# Fitting a minibinder to a Vibrionaceae phosphatase

Our target is a phosphatase from Vibrionaceae, possibly a single domain of it: MTTLSFKGLLFDLDGTLVDSIPAVTRAWSRWGESKGLEPSYVMSRIHGRPAIESIAELLNASVDTPEVQAEFDYLERYEATHTEGTTALPGAVELLNSLNELGIPWAIVTSGTLPVATARMKAANLPQPKILVTPELLSQGKPHPEPYLRGAKELNLNPEECICFEDAVAGLNSGIAAGCQSIAVLSHSSRSELPDADGYIFKPSDIQIEKTEHGFTLTL

We start from this 66-residue minibinder: GKYRLWIFDKATHDLAWRDLDDPDDFTLDDLPPGFDIDTSIAVIVPEDDPNEPIRKISIRELLESR

Let's walk across the site. The binder's strands lay Trp6, Phe8, Leu15, Val43 and Val45 against a largely nonpolar target surface that includes Leu114, Pro129, Leu132 and Leu137. A binder loop meets the target helix carrying Lys122, and polar contacts lie around these. Every target residue we'll discuss is numbered above 66, so lower numbers always mean the binder.

Each candidate is made from the best design so far, which we'll call the reference, and compared with it. All structures and effects on binding here come from computation, not experiment.

## The first, second and fourth strands

We begin with Arg4 to Ala, in the binder's first strand. The modelled interface after this edit is plausibly as stable as before. Arginine lies against the target's Gln128 and hydrogen-bonds to the Pro129 backbone, whereas alanine only grazes Gln128, and binder Trp17 also lets go of Lys130. New contacts elsewhere, including a salt bridge from binder Asp14 to target Arg150, may compensate. We keep Arg4.

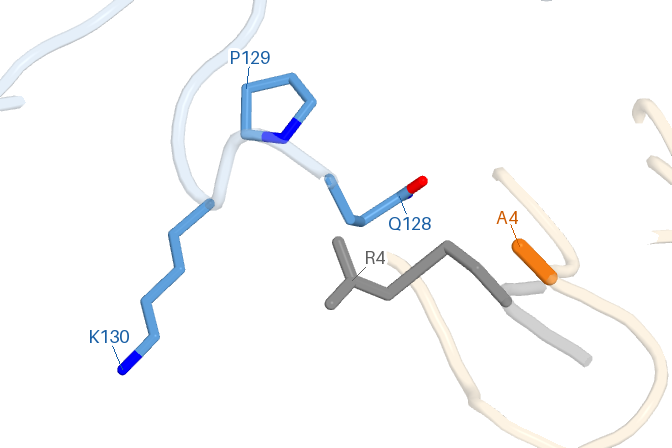
Arg4 to Ala, with the old side chain gray, the new one orange, and target Gln128, Pro129 and Lys130 blue. These views use one predicted model apiece and draw its polar contacts as dashes; the text follows the consensus of the predictions, so the two can differ.

Now take Leu15 to Asp in strand 2, with Lys56 to Gln in strand 4. Together they are predicted to be severely detrimental to binding. Leu15 ordinarily touches the target's Leu132 and Leu137, while Lys56 pairs with Glu76. This candidate has no reliable placement. A charge among leucines and a lost salt bridge could each be costly, and we can't separate them.

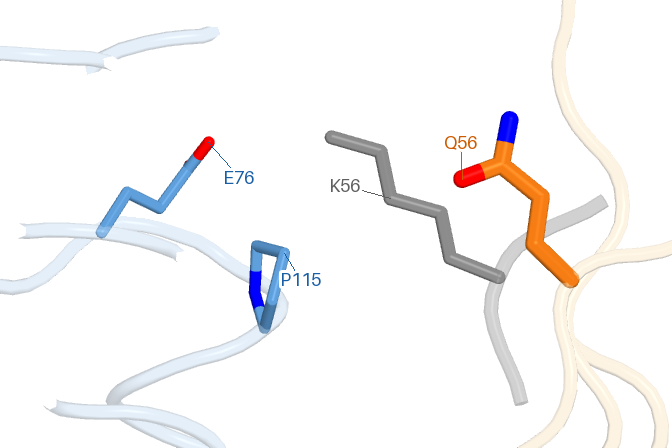
Lys56 to Gln, overlaid on the reference pose near target Glu76 and Pro115.

## The third strand and the following loop

Val43 to Phe, introduced into strand 3, impairs predicted binding. The valine rests on the target's Leu114. With phenylalanine the binder's position becomes uncertain, so we can only infer that the ring is too large for this spot.

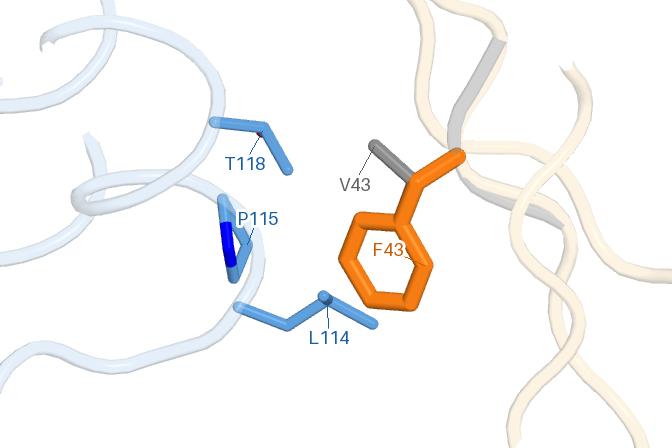
Val43 to Phe, overlaid on the reference pose near target Leu114, Pro115 and Thr118.

Our next candidate combines Pro46 to Tyr in strand 3 with Pro53 to Leu in the loop. Its complex is expected to be far looser than the reference's. Pro46 contacts the target's Lys122, while Pro53 has no regular partner. Proline restricts the backbone, so replacing both might unsettle this segment, but we have no trustworthy structure to check.

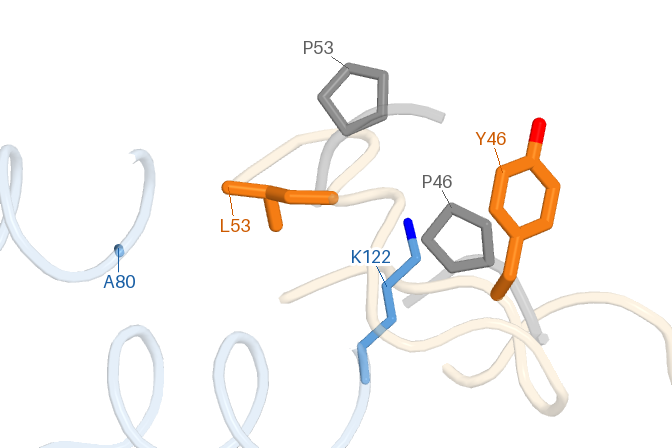
Pro46 to Tyr and Pro53 to Leu, overlaid on the reference pose near target Ala80 and Lys122.

Back in strand 3, the computed interface after Val43 to Met is plausibly less stable. Again, valine's contact with target Leu114 gives way to an uncertain arrangement. A flexible chain and a rigid ring both fare poorly, which suggests a preference for compact, strand-friendly valine.

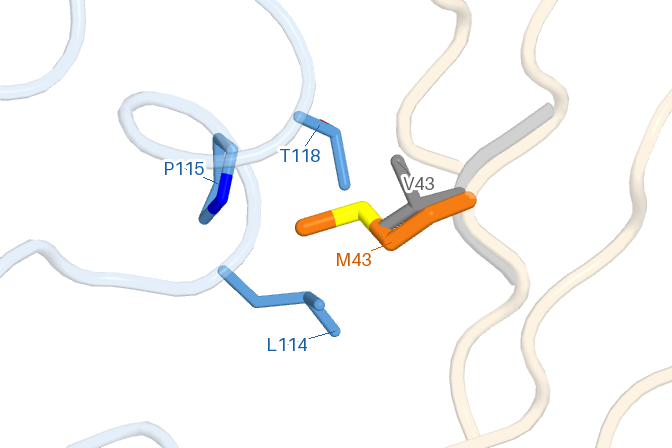
Val43 to Met, overlaid on the reference pose near target Leu114, Pro115 and Thr118.

Applied to the loop, Pro53 to Glu is predicted to be highly beneficial. Where proline made no lasting contact, glutamate lies against the target's Thr81. Farther away, binder Trp6 gains a hydrogen bond to Gln128, Asp14 a salt bridge to Arg150, and Leu15 a contact with Leu114, although Lys56 leaves Pro115. The benefit may therefore come from the whole binder seating differently. This candidate becomes our reference.

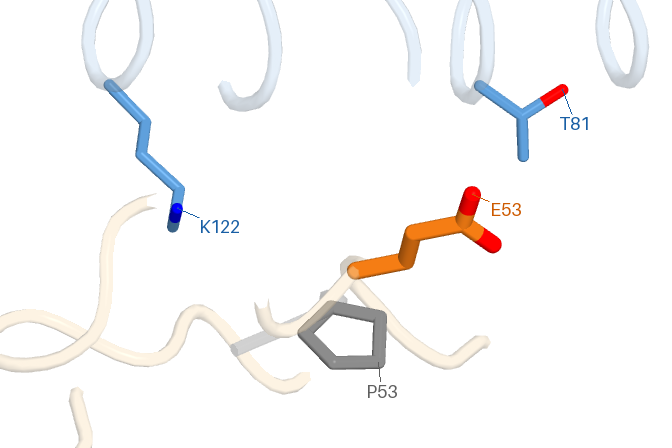
Pro53 to Glu, with target Thr81 and Lys122.

## The nonpolar patch and its borders

In strand 2, Leu15 to Phe sharply impairs modelled binding. Leucine nestles among the target's Leu114, Leu132 and Leu137. Phenylalanine keeps only Leu137 of these and reaches Ile131 and Glu154, while the neighbouring Asp14 loses its salt bridge. Both side chains are hydrophobic, so shape seems to be what matters.

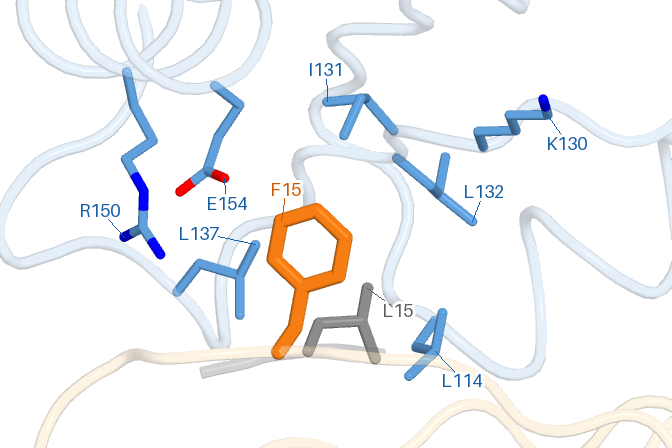
Leu15 to Phe, among target residues including Leu114, Ile131, Leu132, Leu137 and Glu154.

Consider Asp14 to Glu in strand 2, with Asp22 to Ser in a loop. The predicted complex is likely tighter, and we carry both edits forward. Glu14 keeps the salt bridge to target Arg150, though it approaches the like-charged Glu154, and binder Trp6 loses its hydrogen bond. Position 22 has no consistent target contact before or after. These contacts don't explain the gain, and neither edit can claim it alone.

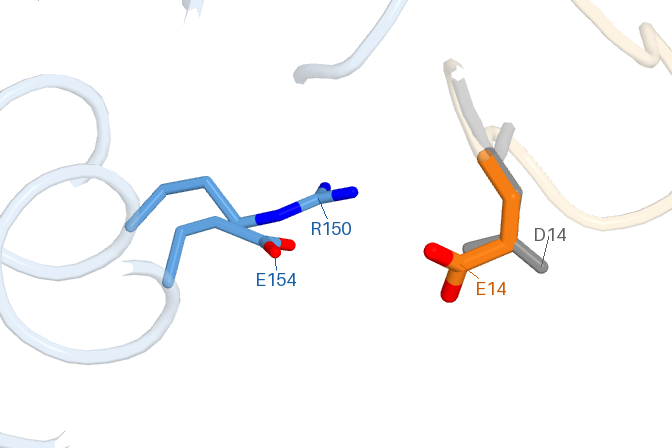
Asp14 to Glu, with target Arg150 and Glu154.

After Trp6 to Phe in strand 1, the modelled interface is plausibly much less stable. Tryptophan spans the target's Leu114, Thr118, Pro129 and Leu132, joining a helix, a loop and a strand. The smaller ring presumably can't cover that ground, although the candidate yields no dependable bound structure.

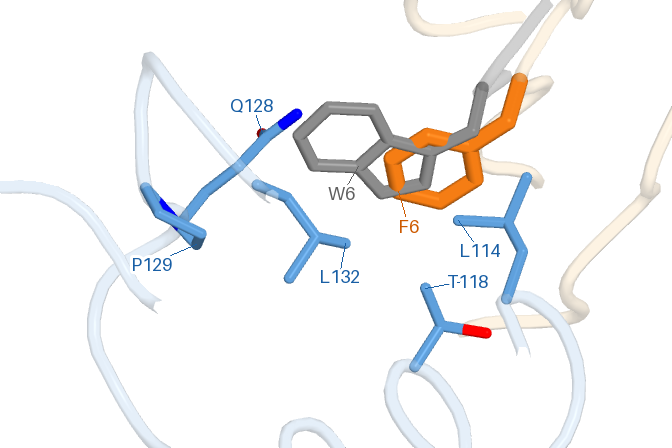
Trp6 to Phe, with target Leu114, Thr118, Gln128, Pro129 and Leu132.

Trp6 to Lys, applied with Ile54 to Leu in the loop, is predicted to be strongly detrimental. Lysine puts a charge where the broad ring was, and leucine shifts the branch point of a side chain fitted against target Ala80, Pro115 and Ala119. Either could contribute, and the binder's placement is unresolved.

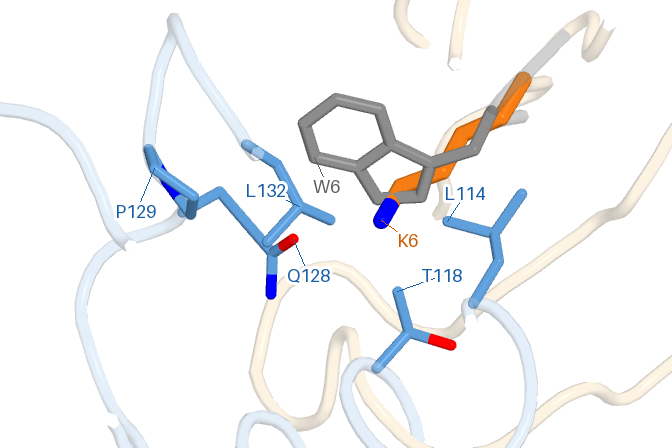
Trp6 to Lys, overlaid on the reference pose near target Leu114, Thr118, Pro129 and Leu132.

On its own, Ile54 to Ala greatly impairs computed binding. Alanine holds none of isoleucine's contacts with the target's Ala80, Pro115 and Ala119, and a restored hydrogen bond from binder Trp6 to Gln128 doesn't make up the difference. This loop position appears to need nonpolar bulk to reach the helices.

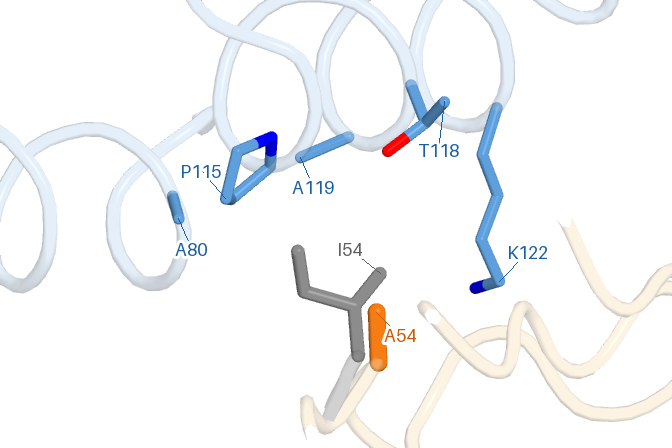
Ile54 to Ala, with target Ala80, Pro115, Thr118, Ala119 and Lys122.

Next come Glu14 to Leu in strand 2 and Glu53 to Ala in the loop. The complex bearing both is expected to be much looser. Leucine cannot form the salt bridge with target Arg150, and alanine may be too short to reach Thr81. Without a credible bound arrangement, we can't divide the blame.

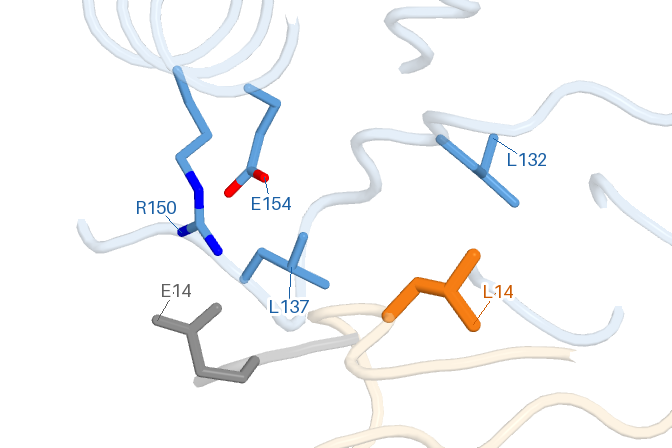
Glu14 to Leu, overlaid on the reference pose near target Leu132, Leu137, Arg150 and Glu154.

## Where the strands meet the target's loops

Introduced together into strand 2, His13 to Lys and Trp17 to Phe improve predicted binding, and both enter the reference. Lys13 keeps histidine's contact with target Leu137 and its main-chain hydrogen bond to Arg150, but bonds to the backbone of Leu138 instead of Glu136. Phe17 still leans on Lys130, without tryptophan's hydrogen bond, and Trp6 regains its bond to Gln128. Lysine's reach may help, but the gain belongs to the pair.

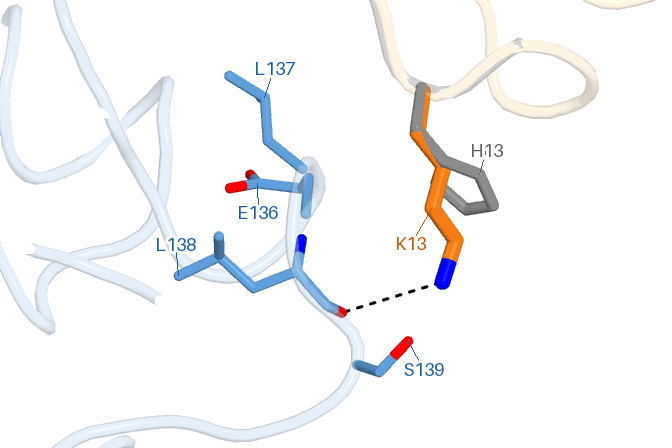
His13 to Lys, with target Glu136, Leu137, Leu138 and Ser139.

With Lys13 to Glu, the modelled complex is likely looser than our new reference's. The contacts with target Leu137 and Arg150 survive, but the bond to Leu138 goes, as does binder Trp6's bond to Gln128. A reasonable reading is that a backbone carbonyl needs a donor, which lysine supplies and a carboxylate cannot.

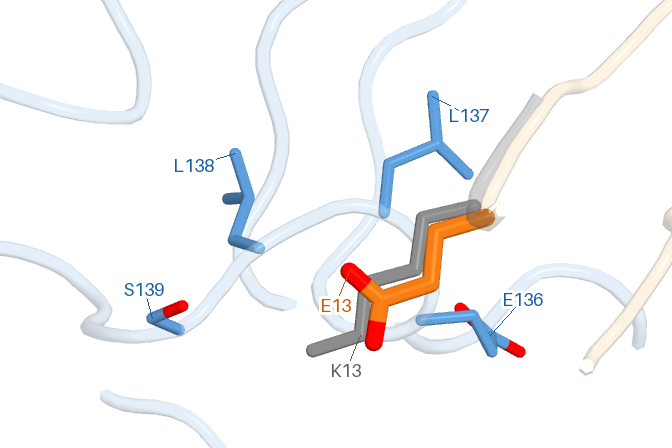
Lys13 to Glu, with target Glu136, Leu137, Leu138 and Ser139.

Over in strand 1, Arg4 to Asn leaves the computed interface plausibly less stable. Asparagine merely brushes the target's Gln128 and misses the Pro129 backbone. Binder Phe17 moves from Lys130 to Gln128, Val45 leaves Thr118, and Trp6 loses its hydrogen bond, though Glu53 gains a salt bridge to Arg77. Remember that alanine here was roughly neutral in the starting design, so the cost may lie in these wider shifts or the changed background.

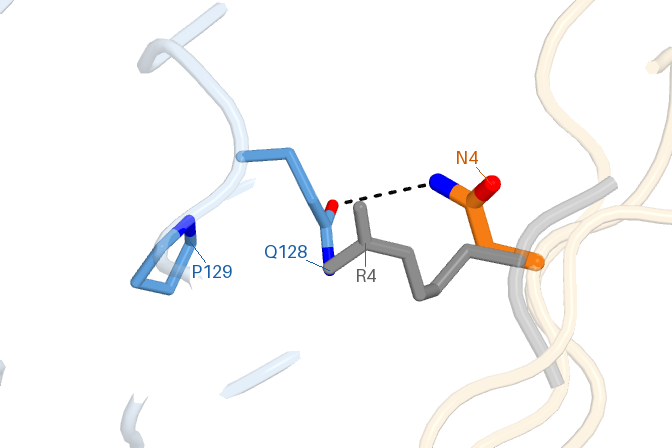
Arg4 to Asn, with target Gln128 and Pro129.

Applied together in strand 2, Lys13 to Tyr and Glu14 to Phe are predicted to be very detrimental. Tyr13 stays on the target's Leu137 but lacks the Leu138 bond, and Phe14 gives up the Arg150 salt bridge without finding another partner. A nonpolar ring seems a poor match for that charged patch.

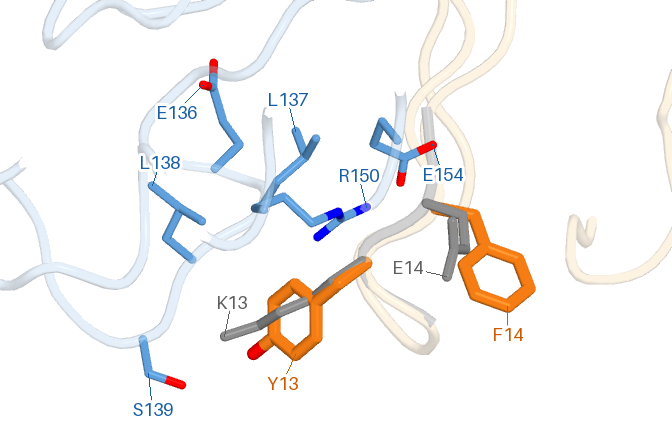
Lys13 to Tyr and Glu14 to Phe, near target Leu137, Leu138, Arg150 and Glu154.

Lys13 to Tyr alone impairs predicted binding, though less than the pair does. The bond to target Leu138 is again missing, and binder Ile54 slips off Ala80 and Pro115. Comparing the two candidates suggests that replacing Glu14 with phenylalanine carries its own cost.

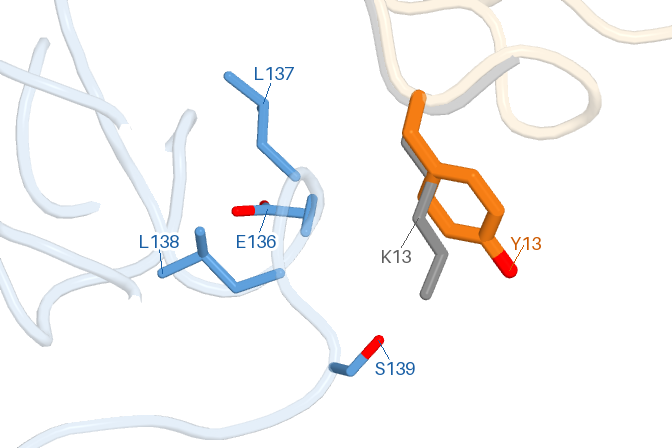
Lys13 to Tyr, with target Glu136, Leu137, Leu138 and Ser139.

Now pair Lys13 to Gln with Val43 to Ala in strand 3. We expect a far looser complex. Glutamine is shorter than lysine and may miss the target's Leu138, while alanine offers less surface to Leu114 and Pro115. No convincing placement emerges, so both explanations remain guesses.

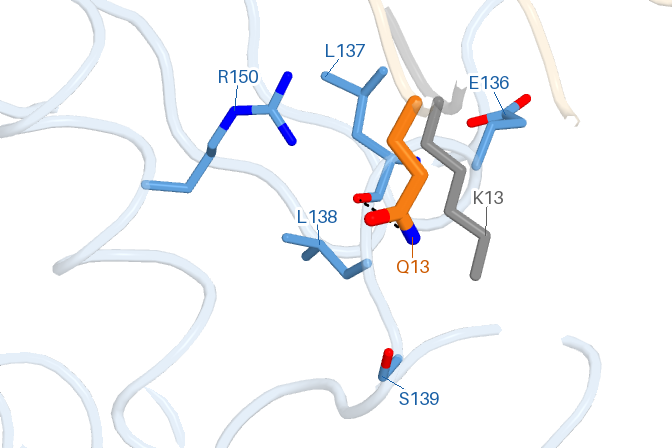
Lys13 to Gln, with target Glu136, Leu137, Leu138, Ser139 and Arg150.

## The whole interface

Our best design carries Pro53 to Glu, Asp14 to Glu, Asp22 to Ser, His13 to Lys and Trp17 to Phe. Its interface is confidently modelled, and it is predicted to bind far better than the starting design.

Here is its sequence: GKYRLWIFDKATKELAFRDLDSPDDFTLDDLPPGFDIDTSIAVIVPEDDPNEEIRKISIRELLESR

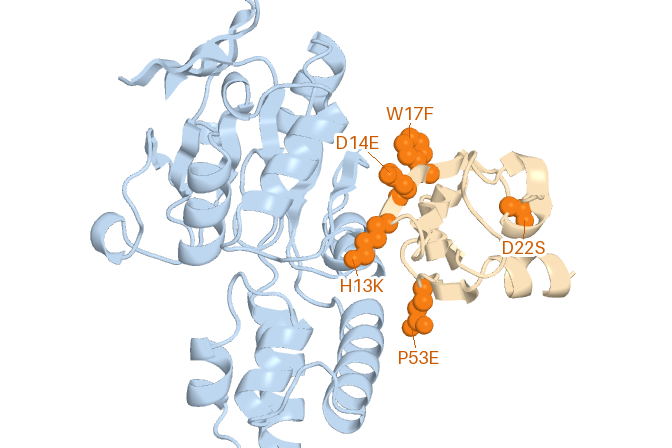
The final complex, with the target pale blue, the binder pale orange, and side chains that differ from the start as orange spheres.

So what does this target want? The predictions favor a closely fitted nonpolar core on the binder: a broad tryptophan at 6, leucine at 15 among the target's leucines, compact valine at 43, and isoleucine at 54 against the helices. Phe8, Val45 and Pro46 add packing, and the loop's backbone hydrogen-bonds to target Lys122.

Around that core, they favor a long, positive hydrogen-bond donor at 13 for the Leu138 backbone, an acid at 14 for Arg150, and glutamate at 53 beside Thr81. Arg4 is worth keeping in the final background, and Lys56 retains its salt bridge to Glu76, though it is never edited alone. They disfavor enlarging 15 or 43, shrinking 6 or 54, putting glutamate or tyrosine at 13, and making 14 hydrophobic.